# Editing a minibinder against UPF0122 protein E7458_00740

The target is UPF0122 protein E7458_00740 from Eubacteriales, possibly a single domain of it: MAKDLVKMSLLYDLYGGMLTEKQRELFTLYYEEDYSLAEIAQNEGITRQGVRDTIVRAEEALQACEDRLHLSDRLSEIRAAAQKIAVAAYEAGEINRRSYFDTRIDQYVKDIIEAARVME

The starting design is a 79-residue minibinder: SSSSLFTNEQLESLLQIARENAKDDDDDDDDARAQLQFVFFIAITNHGGDDEVLSKAVRAANSNPSPDELERALERLLQ

Modelled complex:
Amino acid sequence: MAKDLVKMSLLYDLYGGMLTEKQRELFTLYYEEDYSLAEIAQNEGITRQGVRDTIVRAEEALQACEDRLHLSDRLSEIRAAAQKIAVAAYEAGEINRRSYFDTRIDQYVKDIIEAARVME
Amino acid sequence: SSSSLFTNEQLESLLQIARENAKDDDDDDDDARAQLQFVFFIAITNHGGDDEVLSKAVRAANSNPSPDELERALERLLQ
């Protein structure tokens, strides 16, 4: 099974509280510390299959949460919208500098870009 | 059109996922409490607007309740 580090890291950041302590321990050794299943099994004094079963169960729990809540997808959409807002504000600021020279518009642009960057 | 991010059915499904994920770790109250607290904080952020219900929920979560007490508080919050 392919190891999708980016996906699993994001789901863990969102839903890691749903995992048991052992699941979090083995999951982070595998995905964050990049230990092999064999290395984890040796260090923990359990079988390689036991390590794999624990990690698969953690992955399934994280995915089940996302399947019900779609929080990762919603955050992606929010971040994409914030980026579009920041770009539009920046472009409005450029037009203002060339044509209108209104310092209130400059301040609004700065405030909008700052607010959008908090979501990144 | 509601202001809620999640439906009560979604939050109840999350609670069921927590219960099923923990069942092989025989009677570890610390894991059960932590999982229910996590679901509880999601439900709090989702509730939005009834300050009395929210205030009671936060106090329940902070009083070091048993898993059973957390589950009852969560059920009331999802009503």

All structures and changes in binding described here are computed, not measured.

The binder's first helix lays Leu14 and Ile17 against a patch formed by target Met18, Ala64, Cys65 and Leu69. Its second helix reaches target Met18 with Gln35, Phe38 and Val39, while its loops touch target Thr20, Arg57, Leu69 and Arg74. Each mutant is made from, and compared with, the best design so far, called the parent. Edited residues always belong to the binder.

Mutant 1. Asn21 to Val replaces a first-helix amide that hydrogen-bonds to target Gln23 and the backbone of target Met18. The mutant ranks worse and has no reliable bound position. Valine's side chain cannot form hydrogen bonds, which probably explains the loss.

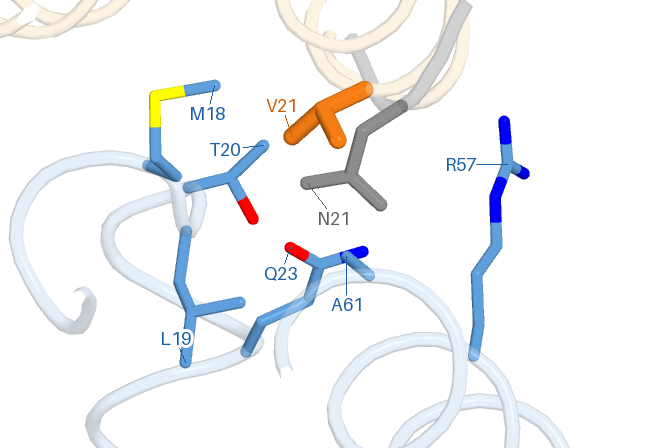
Asn21 to Val on the parent's pose near target Met18 and Gln23, with the old side chain gray, the new one orange and target residues blue. The close-ups each come from a single predicted structure, whose polar contacts are dashed; a bond that most other predictions lack is treated as absent in the text.

Mutant 2. Val39 to Gln changes a second-helix residue resting against target Met18. Predicted affinity falls, and the binder's placement becomes uncertain. A longer, polar side chain likely suits the greasy methionine less well.

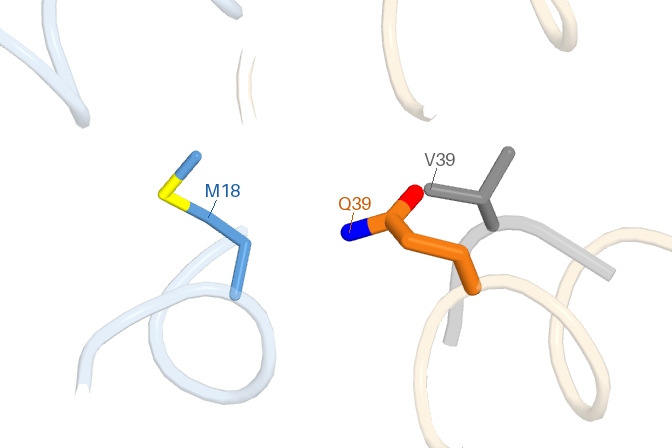
Val39 to Gln beside target Met18.

Mutant 3. Ile17 to Val shortens a side chain touching target Met18, Ala64 and Cys65. This ranks better and becomes the parent. Valine keeps target Met18 and Ala64 and trades Cys65 for Arg68, so a smaller hydrophobic group may let the helix settle more comfortably.

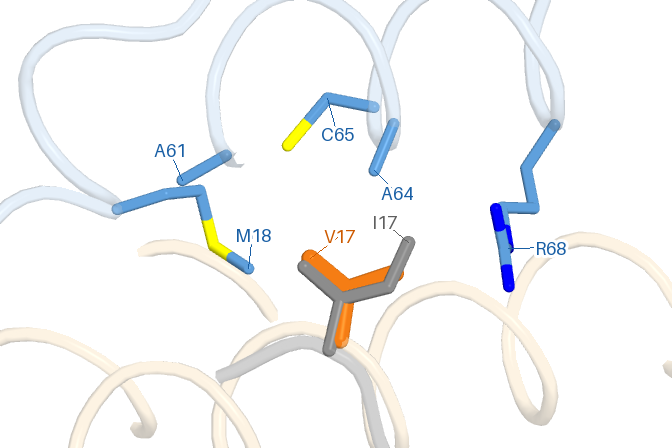
Ile17 to Val among target Met18, Ala64, Cys65 and Arg68.

Mutant 4. Phe6 to Met, Asp25 to Asn and Ile42 to Met come together. In the loops, Phe6 touches target Leu69 and Arg74, and Asp25 hydrogen-bonds to target Thr20; second-helix Ile42 grazes target Leu69. Predicted affinity falls sharply, leaving no dependable pose. Lost aromatic packing may contribute, but the edits cannot be separated.

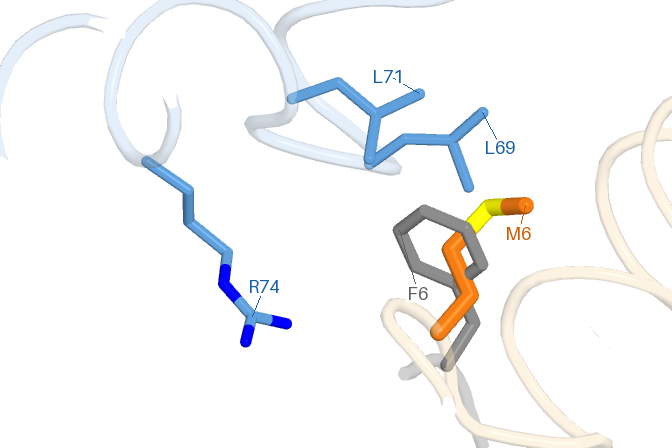
Phe6 to Met near target Leu69, Leu71 and Arg74.

Mutant 5. Gln10 to Glu alters a first-helix residue hydrogen-bonded to the backbone of target Arg68. The mutant ranks far worse and cannot be placed reliably. Glutamate has a similar shape but cannot donate a hydrogen bond to a backbone carbonyl, a plausible cause.

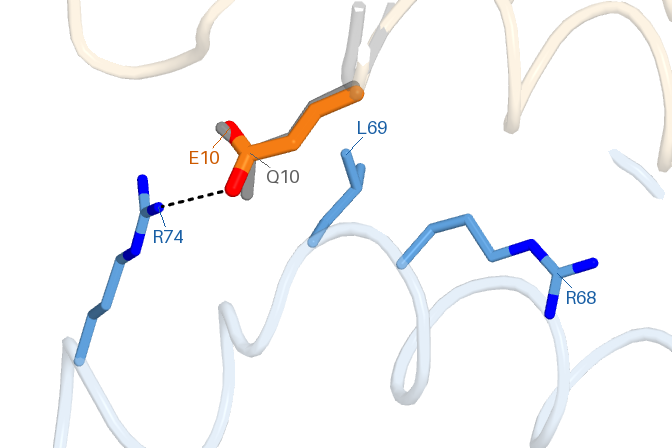
Gln10 to Glu near target Arg68, Leu69 and Arg74.

Mutant 6. The edits are Phe6 to Leu, Asn21 to Phe and Asp31 to Lys. Phe6 meets target Leu69 and Arg74, while Asn21 bonds to target Met18, Gln23 and Arg57. Second-helix Asp31 touches target Thr20 and bonds to the backbone of target Glu21, despite their like charges. Predicted affinity decreases greatly, with no trustworthy pose. Any benefit from relieving that repulsion seems outweighed, perhaps by lost hydrogen bonds.

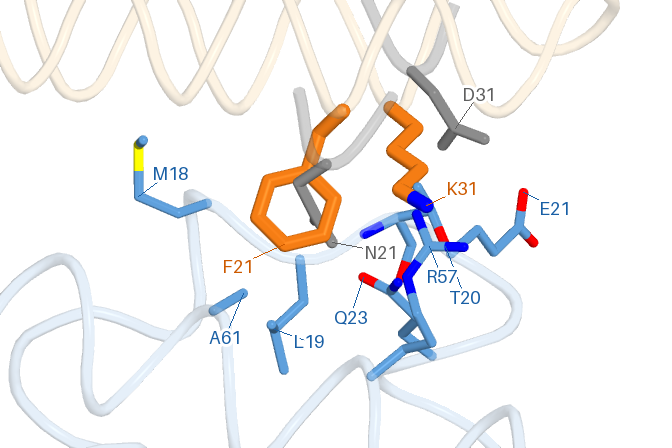
Asn21 to Phe and Asp31 to Lys on the parent's pose, near target Met18, Thr20, Glu21 and Gln23.

Mutant 7. Gln35 to Leu and Phe38 to Leu both alter the second helix. Gln35 touches target Met18 and hydrogen-bonds to its backbone; Phe38 covers target Tyr15, Gly17 and Met18. The pair is predicted to impair binding severely, and docking is uncertain. Leucine may cover the surface over glycine less well than a flat ring, though either edit could be responsible.

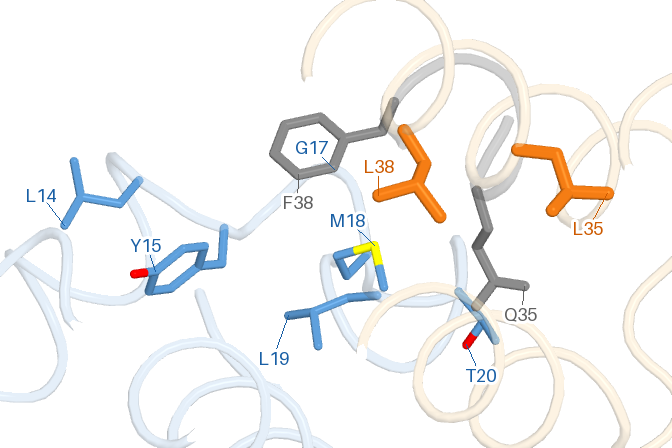
Gln35 to Leu and Phe38 to Leu on the parent's pose, near target Tyr15, Gly17 and Met18.

Mutant 8. Leu5 to Glu accompanies Gln35 to His. Loop residue Leu5 bonds through its backbone to target Arg74, and Gln35 bonds to target Met18. This mutant ranks far worse, without a credible pose. A rigid, polar ring may fit poorly at position 35, but the added charge could also matter.

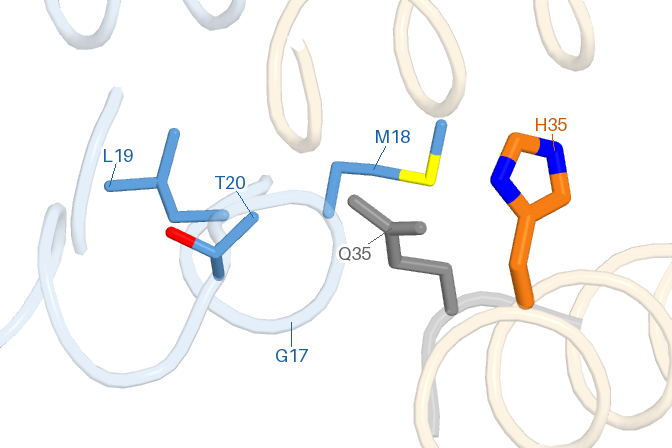
Gln35 to His on the parent's pose, beside target Met18 and Leu19.

Mutant 9. Asn21 to Gln and Gln35 to Ile change two residues bonded to the backbone of target Met18; Asn21 also contacts target Gln23, Arg57 and Ala61. Predicted affinity rises sharply, and both edits carry forward. Gln21 keeps those contacts except the backbone bond to target Arg57. Ile35 gives up its hydrogen bond but touches target Leu19 as well as Met18. Broader hydrophobic contact alongside retained polar bonds may explain the pair's gain.

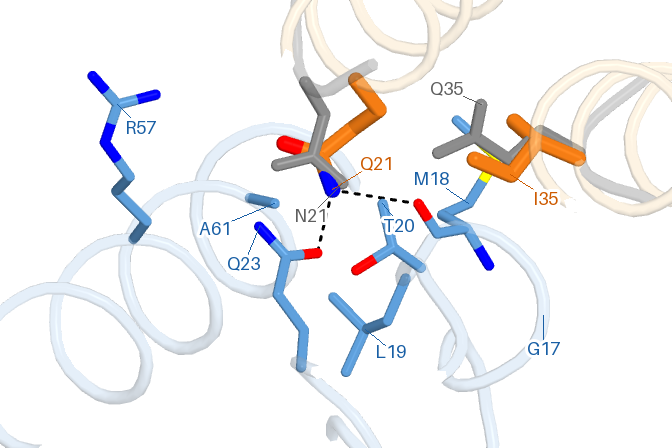
Asn21 to Gln and Gln35 to Ile around target Met18, Leu19, Gln23 and Ala61.

Mutant 10. Ser2 to Pro, Asp24 to Glu and Phe41 to Arg are combined. Only loop residue Asp24 has a steady contact, a salt bridge to target Arg57. The set is predicted to improve binding and becomes the parent. Glu24 keeps the bridge, Pro2 and Arg41 make no lasting contact, and binder Ala18 now touches target Met18. A subtle repositioning is possible, but no single edit can be credited.

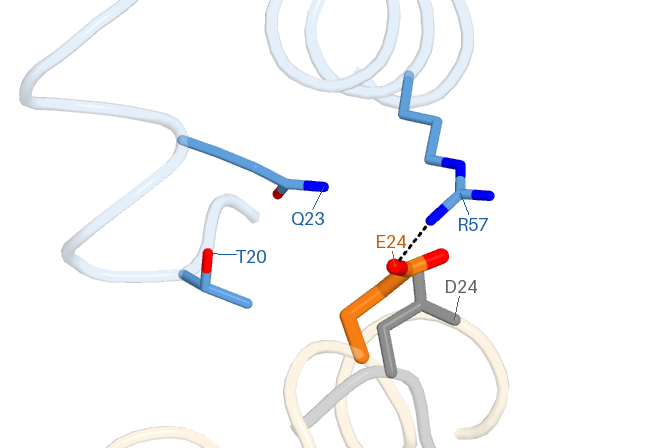
Asp24 to Glu near target Thr20, Gln23 and Arg57.

Mutant 11. Lys23 to Arg changes a first-helix residue with no persistent target contact. Predicted affinity is essentially unchanged, so the parent stays. Arginine keeps the charge and likewise finds no steady partner.

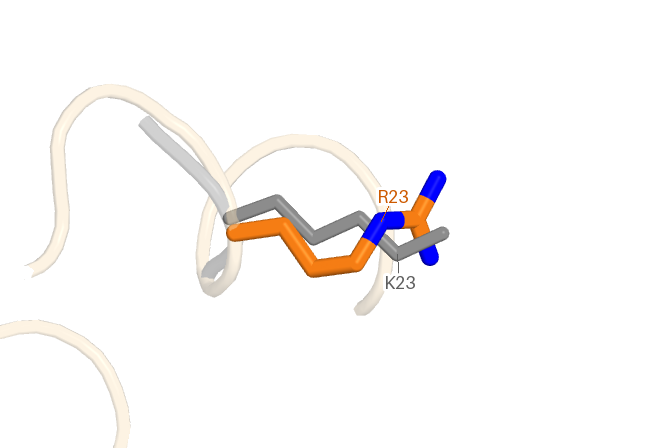
Lys23 to Arg, with no target residue near enough to draw.

Mutant 12. Gln10 to Glu, Leu11 to Phe and Glu12 to Ala alter consecutive first-helix residues. Gln10 bonds to the backbone of target Arg68, Leu11 brushes target Leu69, and Glu12 has no regular partner. The mutant ranks worse. Glu10 now forms a salt bridge with target Arg74, while Phe11 and Ala12 make no steady contact. The bridge apparently does not repay what is lost.

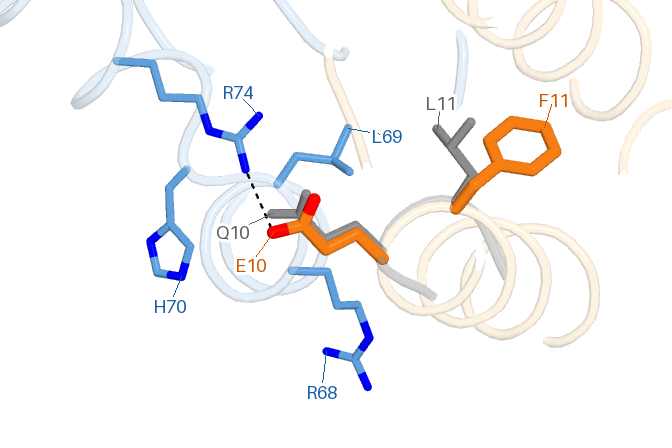
Gln10 to Glu and Leu11 to Phe near target Arg68, Leu69 and Arg74.

Mutant 13. The edits are Ser13 to Leu, Leu14 to Gln and Ile35 to Val. Ser13 hydrogen-bonds to target Arg68, Leu14 nestles among target Met18, Cys65 and Leu69, and Ile35 meets target Met18 and Leu19. Predicted affinity falls steeply, and no reliable pose emerges. Burying an amide in a hydrophobic patch is one likely cost, and losing serine's bond another.

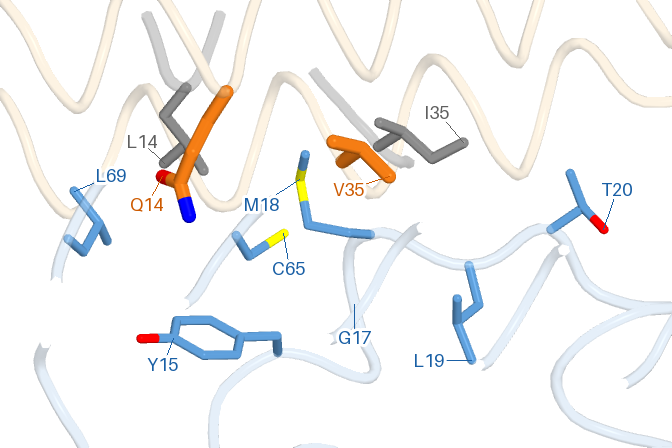
Leu14 to Gln and Ile35 to Val on the parent's pose, near target Met18, Leu19, Cys65 and Leu69.

Mutant 14. Leu5 to Arg joins Ala34 to Val and Phe38 to Leu. Leu5 has its backbone bond to target Arg74, Ala34 skims target Gly17, and Phe38 spans target Tyr15, Gly17 and Met18. The result ranks far worse, with uncertain placement. Loss of the ring is again a suspect, as is a positive charge near the target's arginine.

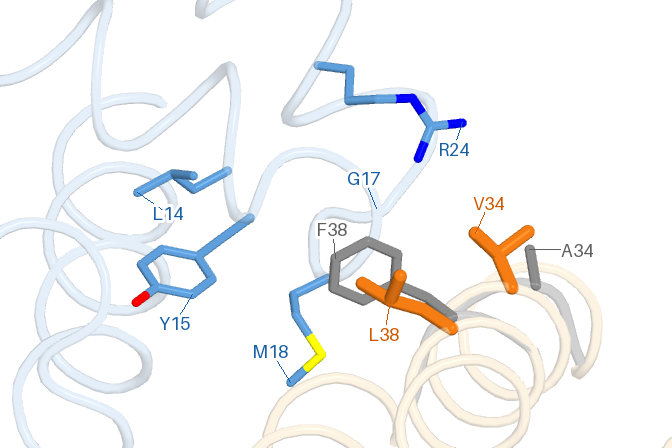
Ala34 to Val and Phe38 to Leu on the parent's pose, near target Tyr15, Gly17 and Met18.

Mutant 15. Leu11 to Phe, alone this time, replaces a residue lightly touching target Leu69. Predicted affinity decreases. Phe11 makes no steady contact, although so small a contact change hardly explains the result. This edit may account for some of mutant 12's decline.

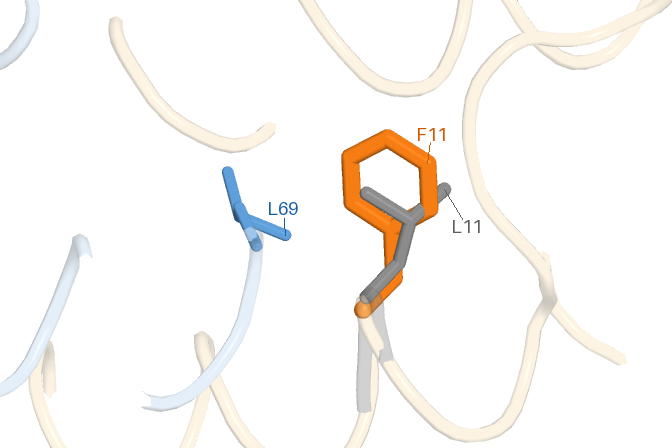
Leu11 to Phe near target Leu69.

Mutant 16. Leu14 to Ala comes with Ala34 to Thr and Ile35 to Val. Leu14 touches target Met18, Cys65 and Leu69, Ala34 grazes target Gly17, and Ile35 meets target Met18 and Leu19. Together they are predicted to impair binding greatly. Ala14 retains only target Leu69, Val35 only target Met18, and Thr34 merely brushes target Gly17 and Arg24. Thinner hydrophobic packing is the likely reason.

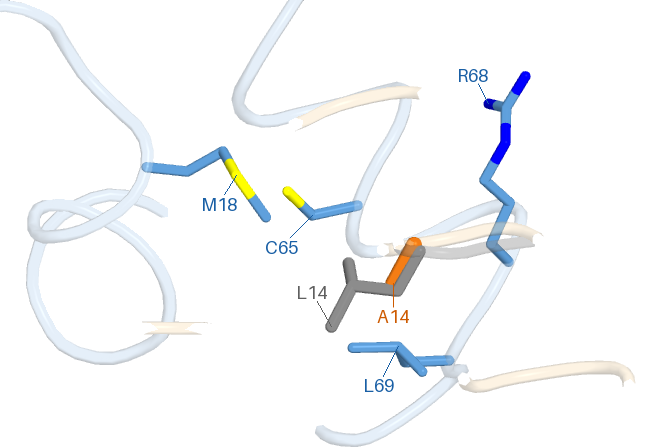
Leu14 to Ala among target Met18, Cys65 and Leu69.

Mutant 17. Phe6 to Tyr, Leu14 to Trp and Phe38 to Ile change three hydrophobic contacts. Phe6 now rests against target Leu69 and Leu71, while Leu14 and Phe38 both meet target Met18. The mutant ranks far worse and lacks a dependable pose. Tryptophan may overfill leucine's space, though its effect is not isolated.

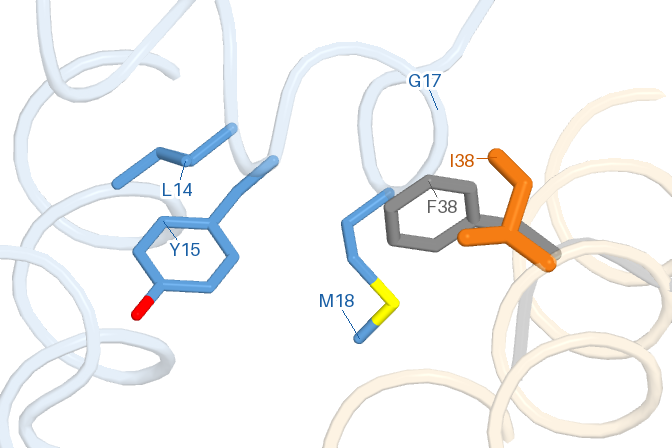
Phe38 to Ile on the parent's pose, near target Tyr15, Gly17 and Met18.

Mutant 18. The edits are Leu5 to Phe, Val17 to Arg and Asp25 to Tyr. Leu5 bonds to target Arg74, Val17 touches target Met18, Ala64 and Arg68, and Asp25 no longer has a steady partner. Predicted affinity decreases sharply, and placement is unreliable. One possible cause is a long cation crowded into a small hydrophobic site beside target Arg68.

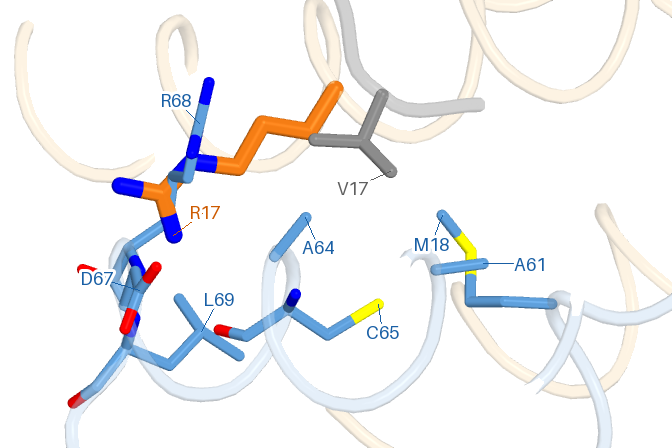
Val17 to Arg on the parent's pose, among target Met18, Ala64 and Arg68.

Mutant 19. Val17 to Glu, Asp31 to Glu and Phe38 to Leu involve both interface helices. Val17 and Phe38 touch target Met18, and Asp31 contacts target Thr20 and Glu21. This ranks far worse, with no credible bound position. Burying a charge and removing the ring could both contribute.

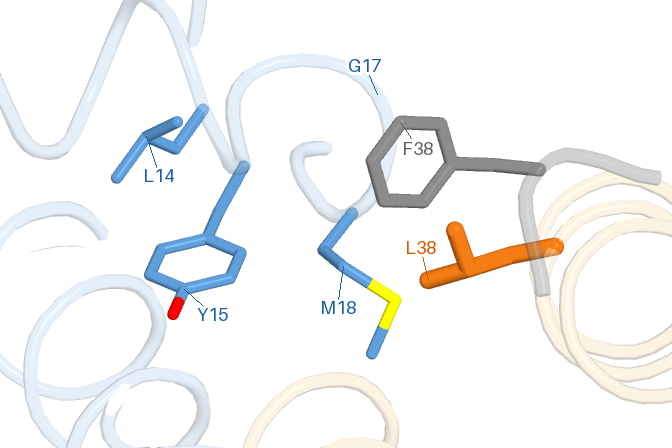
Phe38 to Leu on the parent's pose, near target Tyr15, Gly17 and Met18.

The best design is mutant 10, which ranks far better than the start and has a confidently predicted interface. It carries Ser2 to Pro, Ile17 to Val, Asn21 to Gln, Asp24 to Glu, Gln35 to Ile and Phe41 to Arg.

Its sequence is: SPSSLFTNEQLESLLQVAREQAKEDDDDDDDARAILQFVFRIAITNHGGDDEVLSKAVRAANSNPSPDELERALERLLQ

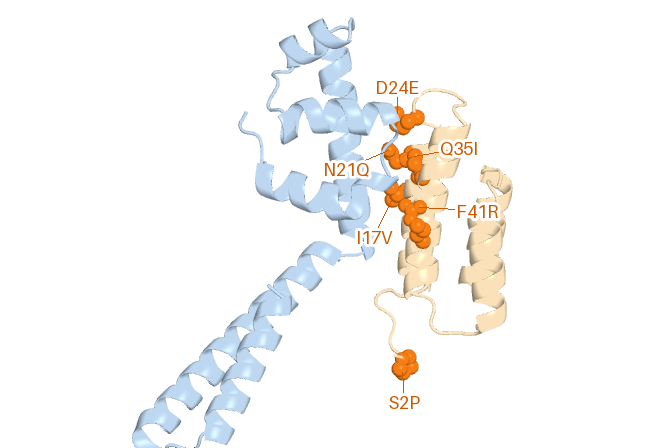
The final complex, with the target pale blue, the binder pale orange and side chains that differ from the start as orange spheres.

For this target, the predictions favor a closely fitted hydrophobic surround for its Met18, supplied by binder Leu14, Val17, Ala18, Ile35, Phe38 and Val39. Binder Phe6 extends the packing to target Leu69 and Leu71. Single edits support valine over isoleucine at 17 and over glutamine at 39; the other hydrophobic preferences rest on contacts and combined edits.

Around that core, the predictions favor hydrogen-bonding amides: Gln10 for the backbone of target Arg68, and Gln21 for target Gln23 and the Met18 backbone. The best design also pairs Ser13 with target Arg68, an acid at 24 with target Arg57, and Asp31 with the backbone of target Glu21.

The predictions argue directly against glutamate at binder position 10, phenylalanine at 11 and valine at 21. With less certainty, they disfavor charge at 17, a smaller, bulkier or polar residue at 14, shortening Ile35, and replacing Phe6 or Phe38.